The starting design was a 120-residue nanobody directed at a RelE/ParE family toxin from the toxin-antitoxin system of an unclassified Rhizobium. It sat against a largely helical face of the target, held mainly by CDR2 and CDR3. All structures and outcomes described here are predictions from a structural model, unverified by experiment.

Target sequence: MKLAVKPAARDDMLLQLSYLAERGGEELGLRFLHAAEQSFVRLLEYPNSGTPTTFGNSKLAGIRSWPVPGFEDIRAYYTVENGSVTILRVLHGRRNVVGILGGN

Starting nanobody: EVQLVESGGGLVQAGGSLRLSCAASGFTISDTIIYWYRQAPGKEREWVAAISALGFTAYADSVKGRFTISRDNSKNTVYLQMNSLKPEDTAVYYCNVVRFFNIDSYKRYWGQGTQVTVSS

Backbone model:
């Protein structure tokens, strides 16, 4: 099983890291980065652990989400295809997740 | 005993290149987050570059496109390739390693620093 992280997901992680570090200090940002990366490793071992995430939108079929431990308002959105776990986005739950993932 | 030893600093003309190394001993860097910081005389220490355990990199705007952080876990060493150097890059450069012991526990280690001087 291979890990792929889309550029948008990488940018999401850097944005969340910056936001958390600014508000809660460097330590909070470091804990987030570590927890997020450990989540990706877990998904390689147990790729179907995430919650199916369609929101009633057929464009989102096959997408799953997994909360970042210790940062449960932030979720990794991913797919499992062709022996790969692909991280699409890493988003805060108050964001327009349906619009973002639906190609808006 | 945990140690971080920076090397590769020196005097270089503007436009030149240097490669800094940070060799770790007493632990392995495999599951660590690693930073380069720098501090010019009379200024606060500032972040320069970071690399995560999975190899994700980030850079300060002032060095983006010119500096590259990398890691070689087999040599237990982190590098900073510095190209197109400018006089304003003159500083002591520190490597900084964040080592996690569990989800809620980590420790930060600093090297002694290595001087980089860029002449005009």
């Amino acid at each position: 099983m291979k890990l792929a992280v889309k550029p948008a997901a990488r940018d999401d992680m850097l944005l969340q890291l910056s936001y958390l570090a600014e508000r809660g200090g460097e330590e909070l940002g470091l804990r987030f980065l570590h927890a997020a990366e450990q989540s990706f490793v877990r998904l390689l071992e147990y790729p179907n652990s995430g919650t199916p995430t369609t929101f009633g939108n057929s464009k989102l079929a096959g997408i799953r989400s997994w909360p970042v431990p210790g940062f449960e308002d932030i979720r990794a959105y991913y797919t499992v295809e062709n022996g790969s776990v692909t991280i699409l986005r890493v988003l805060h739950g108050r964001r327009n997740v349906v619009g973002i993932l639906g190609g808006n | 005993e945990v140690q971080l030893v920076e090397s590769g600093g020196g005097l270089v003309q503007a436009g030149g290149s240097l490669r800094l190394s940070c060799a770790a001993s007493g632990f392995t860097i495999s599951d660590t987050i690693i930073y380069w910081y720098r501090q010019a005389p009379g200024k606060e220490r500032e972040w320069v570059a970071a690399i995560s355990a999975l190899g994700f990199t980030a850079y300060a705007d002032s060095v983006k496109g010119r500096f590259t952080i990398s890691r070689d876990n087999s040599k237990n060493t982190v590098y900073l390739q510095m190209n197109s150097l400018k006089p304003e890059d003159t500083a002591v450069y520190y490597c900084n390693v964040v080592r996690f012991f569990n989800i809620d526990s980590y420790k930060r280690y600093w090297g002694q620093g290595t001087q980089v001087t860029v002449s005009s």

Residues are numbered sequentially along each chain, without an antibody numbering scheme. The binder's Ile33, Tyr35, Val98, Phe100 and Tyr106 gathered around target Leu30. In CDR2, Ser52 and the Ala53 backbone hydrogen-bonded to target Glu37, while Leu54 and Phe56 reached a hydrophobic patch that included target Met13 and Phe40. Binder Asp104 and Arg108 formed salt bridges with target Arg31 and Glu26, respectively. Each candidate carried substitutions in the binder and was compared with the template, the best design up to that point.

Following p.Arg108Ile, the binder was predicted to bind more weakly. Isoleucine could not replace this CDR3 arginine's salt bridge to target Glu26, and the candidate could not be placed reliably on the target, suggesting that the charge pair helped anchor it.

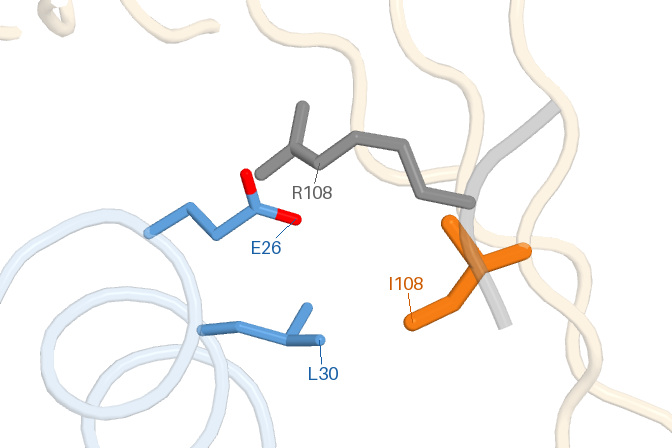
p.Arg108Ile beside target Glu26 and Leu30, with the old side chain gray, the new one orange and target residues blue. Here and below, any dashes link polar atoms that lie close in one sampled model; some don't hold up in repeat predictions, and the text doesn't count them.

With p.Asp104Tyr in CDR3, the modelled binder held the target more tightly. The salt bridge to target Arg31 gave way to glancing contact with Arg31 and Gly70, and binder Ile33 lost touch with target Leu30. These contacts did not explain the gain, but the bridge was evidently dispensable. This candidate became the template.

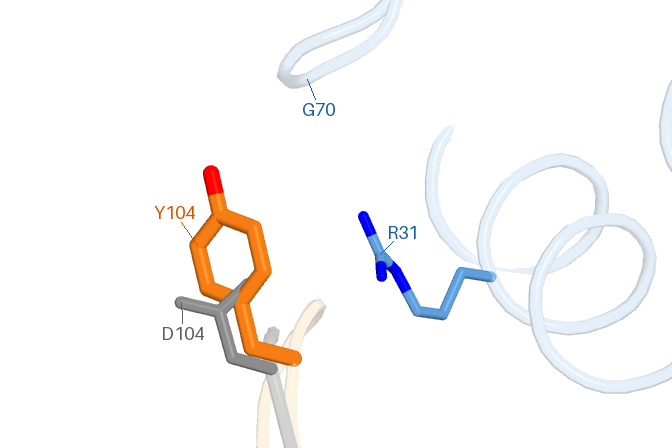
p.Asp104Tyr with target Arg31 and Gly70.

Predicted affinity for the p.Tyr106Phe candidate went up. The CDR3 ring still lay against target Glu27 and Leu30, so the hydroxyl appeared unnecessary at this partly hydrophobic spot. Elsewhere, binder Ile33 regained target Leu30, the Leu54 backbone bonded to target Glu37, and Phe56 reached target Phe40. The substitution was carried forward.

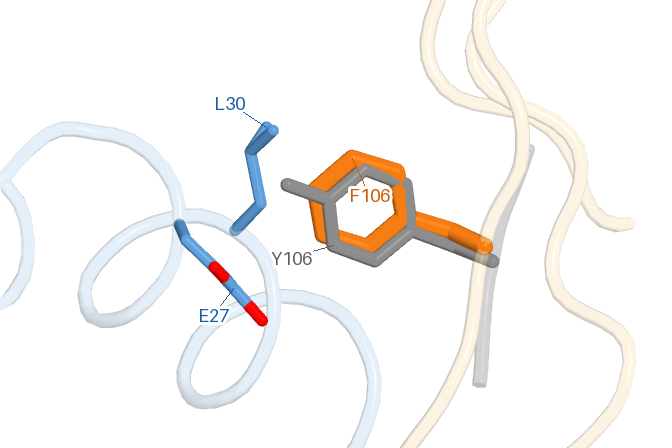
p.Tyr106Phe with target Glu27 and Leu30.

The complex bearing p.Phe100His was likely far looser than the template's. Phenylalanine in this CDR3 position had covered target Leu30 and His34, and with histidine no dependable pose emerged. A smaller, more polar ring was probably a poor cover for the leucine.

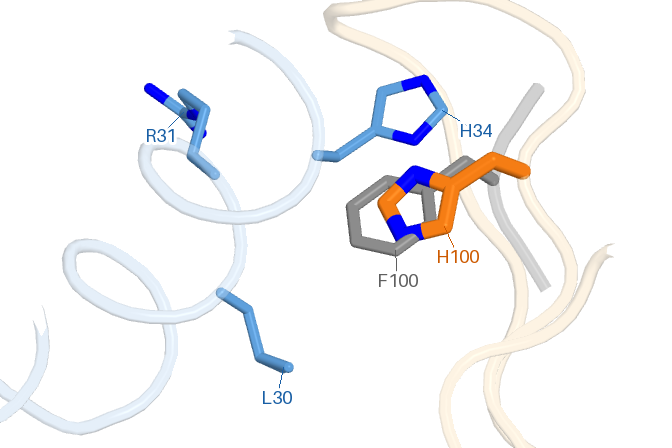
p.Phe100His with target Leu30, Arg31 and His34.

For p.Ser52Phe together with p.Ile103Leu, the model expected binding to fall. Phe52 still touched target Leu33 and Glu37 but lacked serine's hydrogen bond to the glutamate, while CDR3 residue 103 moved from target His34 to Ala35 and Gln38. Binder Leu54 and Ala58 picked up target Leu3 and Leu14, respectively, and Ile33 lost target Leu30. The missing bond was a plausible cause, though neither substitution was tested alone.

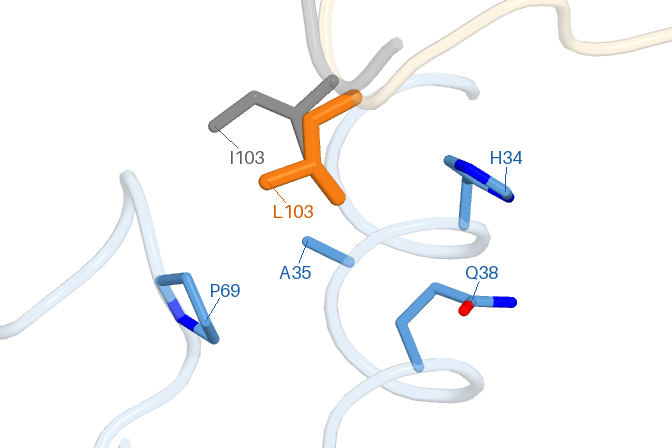
p.Ile103Leu with target His34, Ala35, Gln38 and Pro69.

The CDR2 substitution p.Ala53His was predicted to weaken binding sharply. Alanine had bonded to target Glu37 through its backbone, and the histidine candidate found no convincing placement. The larger side chain may have prevented the close approach that this bond required.

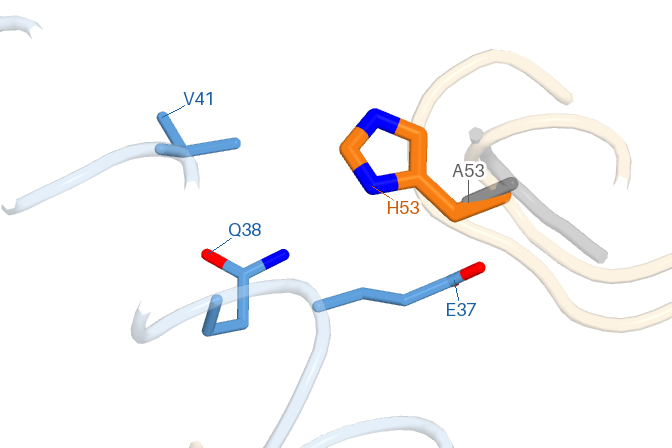
p.Ala53His with target Glu37, Gln38 and Val41.

Following p.Ala58Arg, also in CDR2, the binder was expected to bind more strongly. Alanine had made no lasting contact, whereas arginine lay against target Leu14 and Leu17, presumably using the hydrocarbon stretch of its long side chain. Although binder Phe56 lost target Phe40, this candidate became the template.

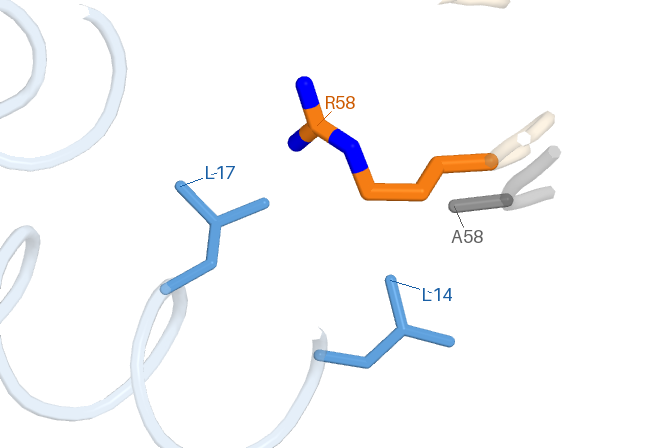
p.Ala58Arg with target Leu14 and Leu17.

Once p.Phe100Tyr was introduced, predicted binding was much looser. The ring that had rested on target Leu30 and His34 gained only a hydroxyl, yet the model could not settle on a pose. The site may have had neither room nor a partner for that polar group.

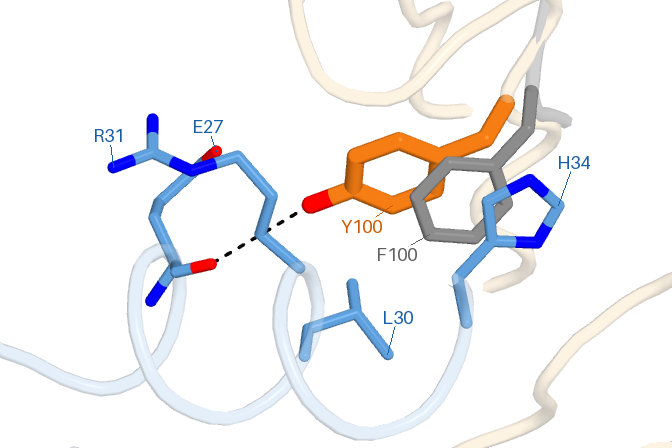
p.Phe100Tyr with target Glu27, Leu30, Arg31 and His34.

Predicted affinity for p.Phe100Leu dropped steeply, again without a trustworthy pose. Leucine was hydrophobic but lacked the flat ring, which suggested that covering target Leu30 and His34 depended on shape as well as nonpolar character.

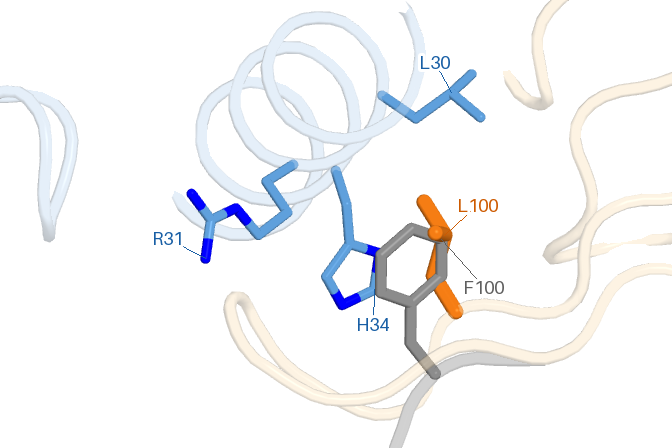
p.Phe100Leu with target Leu30, Arg31 and His34.

The complex bearing p.Asp31Glu was likely about as tight as the template's. Either acid at this CDR1 position merely brushed target His34 and Gln38, so the extra length seemed to offer nothing. The template was unchanged.

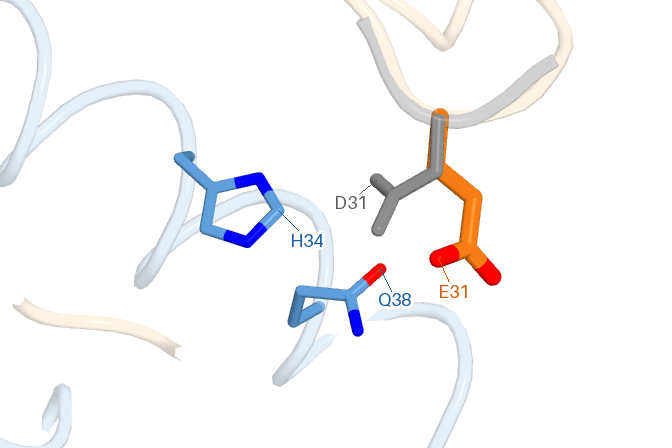
p.Asp31Glu with target His34 and Gln38.

For p.Ile33Tyr with p.Arg58Phe, the model expected binding to decline. In CDR1, Tyr33 gave up target Leu30, kept Leu33, and hydrogen-bonded to His34 and Glu37. Phe58 kept target Leu14 but not Leu17. Binder Phe100 and the Tyr104 backbone gained target Arg31, Ile103 gained target Ala35, and Ser52 lost target Leu33. The new bonds may not have repaid the lost leucine contacts, but the two substitutions' effects could not be separated.

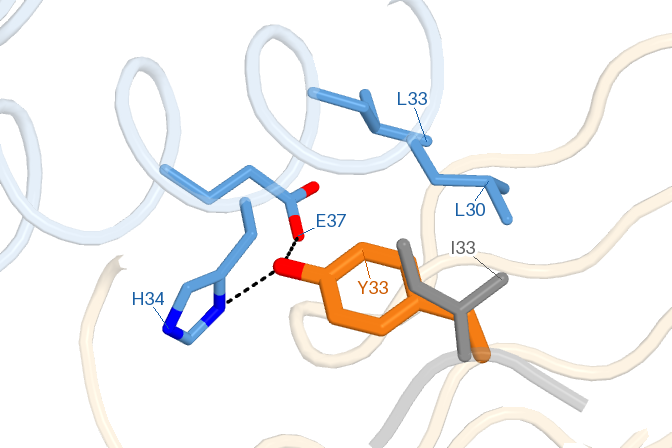
p.Ile33Tyr with target Leu30, Leu33, His34 and Glu37.

The CDR3 substitution p.Arg108Leu was predicted to weaken binding greatly. The salt bridge to target Glu26 vanished and leucine found no stable partner, although binder Phe56 gained target Leu14. As with isoleucine, a nonpolar side chain seemed unable to stand in for the positive charge.

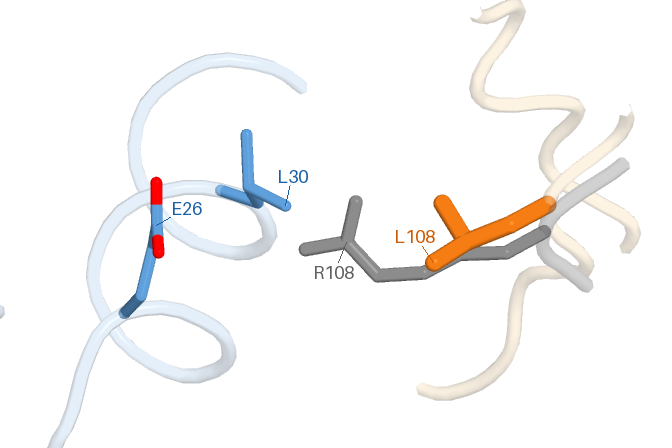
p.Arg108Leu with target Glu26 and Leu30.

Following p.Phe100Thr, computed binding was far weaker, and the binder's position was uncertain. Small, polar threonine was unlikely to span target Leu30 and His34. Taken with histidine, tyrosine and leucine, it pointed to a close fit for phenylalanine.

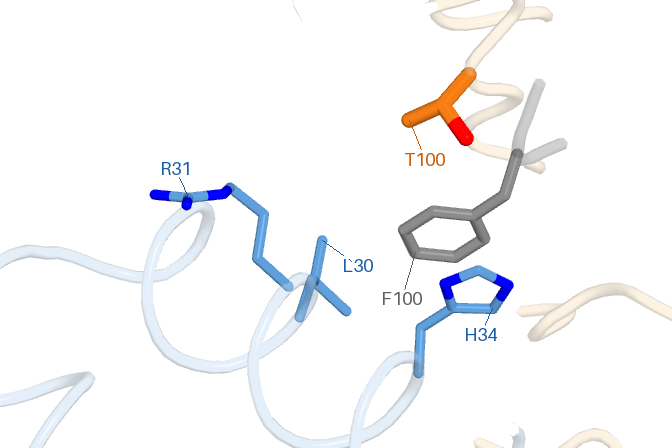
p.Phe100Thr laid onto the template's pose, with target Leu30, Arg31 and His34.

With p.Leu54Tyr in CDR2, the binder was predicted to hold the target much more loosely. Leucine had nestled against target Glu37 and Phe40, with its backbone bonded to the glutamate. Tyrosine yielded no reliable pose, perhaps because its longer, rigid side chain crowded that space.

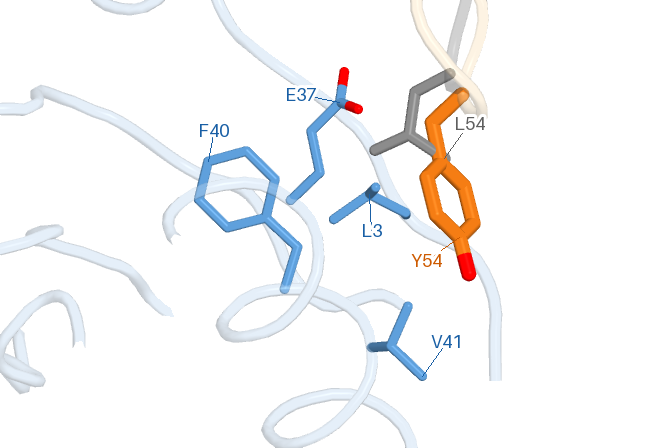
p.Leu54Tyr with target Leu3, Glu37, Phe40 and Val41.

Predicted affinity for p.Phe56Tyr fell a long way. This CDR2 phenylalanine had sat among target Val5, Arg10, Met13 and Glu37, and the tyrosine candidate could not be docked with confidence. Burying a hydroxyl near the valine and methionine may have been costly.

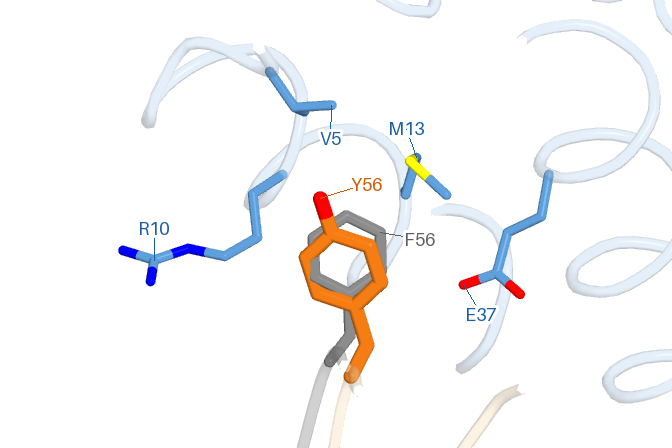
p.Phe56Tyr with target Val5, Arg10, Met13 and Glu37.

The complex bearing p.Asp31Asn was likely little different from the template's. Asparagine skimmed target His34 and Gln38 just as aspartate had, implying that charge mattered little at this edge of the interface. The substitution was not kept.

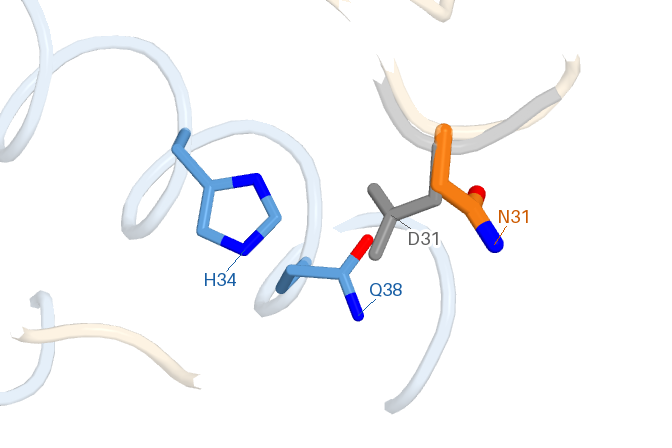
p.Asp31Asn with target His34 and Gln38.

For p.Asp31Gly combined with p.Phe56Ile, the model expected binding to rise. Gly31 only grazed target His34. Ile56 kept target Arg10 and Met13 and exchanged Val5 and Glu37 for Leu14, while binder Leu54 gained target Leu3 and Phe100 gained target Arg31. The branched side chain may have suited the hydrophobic patch, but glycine could also have altered the CDR1 backbone, so neither could be credited alone. Both entered the template.

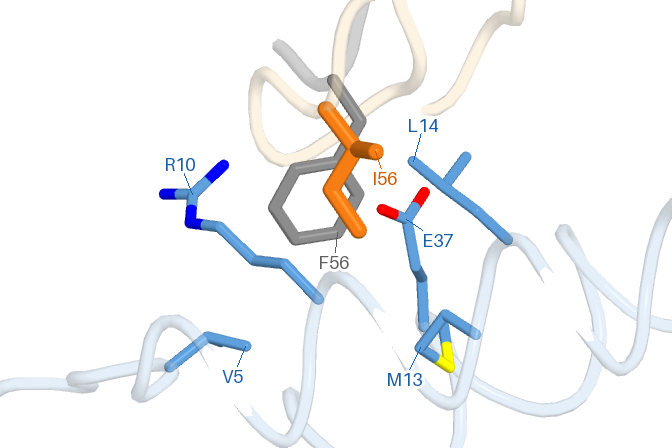
p.Phe56Ile with target Val5, Arg10, Met13, Leu14 and Glu37.

The CDR3 substitution p.Ile103Ser left predicted binding roughly as it was. Isoleucine had leaned on target Pro69 in this template, whereas serine made only faint contact with target Arg31. The proline contact therefore seemed to contribute little, and the template stood.

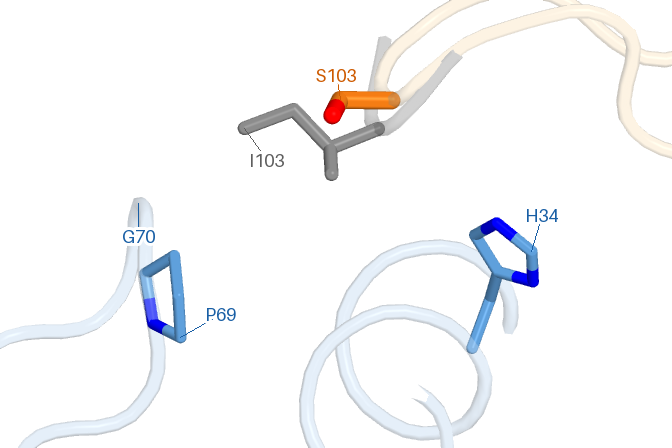
p.Ile103Ser with target His34, Pro69 and Gly70.

Following p.Ile56Glu, the binder was predicted to bind far more weakly. Isoleucine had fitted against target Arg10, Met13 and Leu14, and glutamate left the pose unresolved despite the nearby arginine. As with tyrosine, a polar group was probably unwelcome in this largely hydrophobic spot.

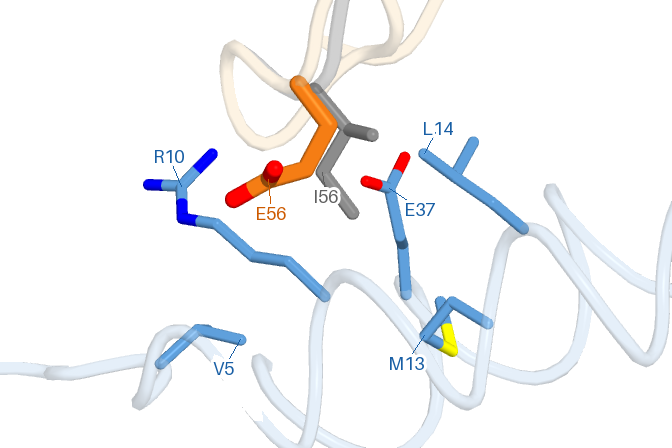
p.Ile56Glu laid onto the template's pose, with target Val5, Arg10, Met13, Leu14 and Glu37.

The best design overall carried p.Asp31Gly, p.Phe56Ile, p.Ala58Arg, p.Asp104Tyr and p.Tyr106Phe. It was predicted to bind far better than the starting nanobody, with a confidently modelled interface.

Final nanobody: EVQLVESGGGLVQAGGSLRLSCAASGFTISGTIIYWYRQAPGKEREWVAAISALGITRYADSVKGRFTISRDNSKNTVYLQMNSLKPEDTAVYYCNVVRFFNIYSFKRYWGQGTQVTVSS

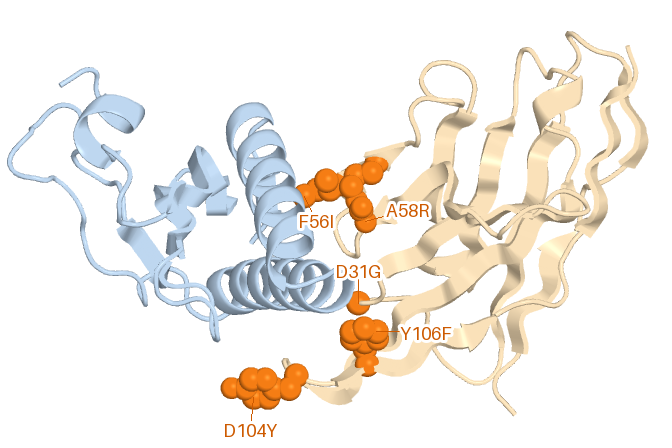
The final complex, with the target pale blue, the binder pale orange and side chains that differ from the start as orange spheres.

The predictions favored a hydrophobic cluster around target Leu30, made of binder Ile33, Tyr35, Val98, Phe100 and Phe106, with phenylalanine preferred over every alternative tried at 100. Beside it they favored Arg108 paired with target Glu26. In CDR2 they favored keeping Ser52, Ala53 and Leu54, whose hydrogen bonds held target Glu37, along with a nonpolar residue at 56 against target Met13 and Leu14, and a long side chain such as arginine at 58 to reach target Leu14 and Leu17. Binder positions 31 and 103 appeared tolerant, and tyrosine at 104 was preferred to the salt-bridging aspartate. The changes to avoid, on these predictions, were replacing Phe100, making 108 nonpolar, adding bulk at 53 or 54, and placing a hydroxyl or negative charge at 56.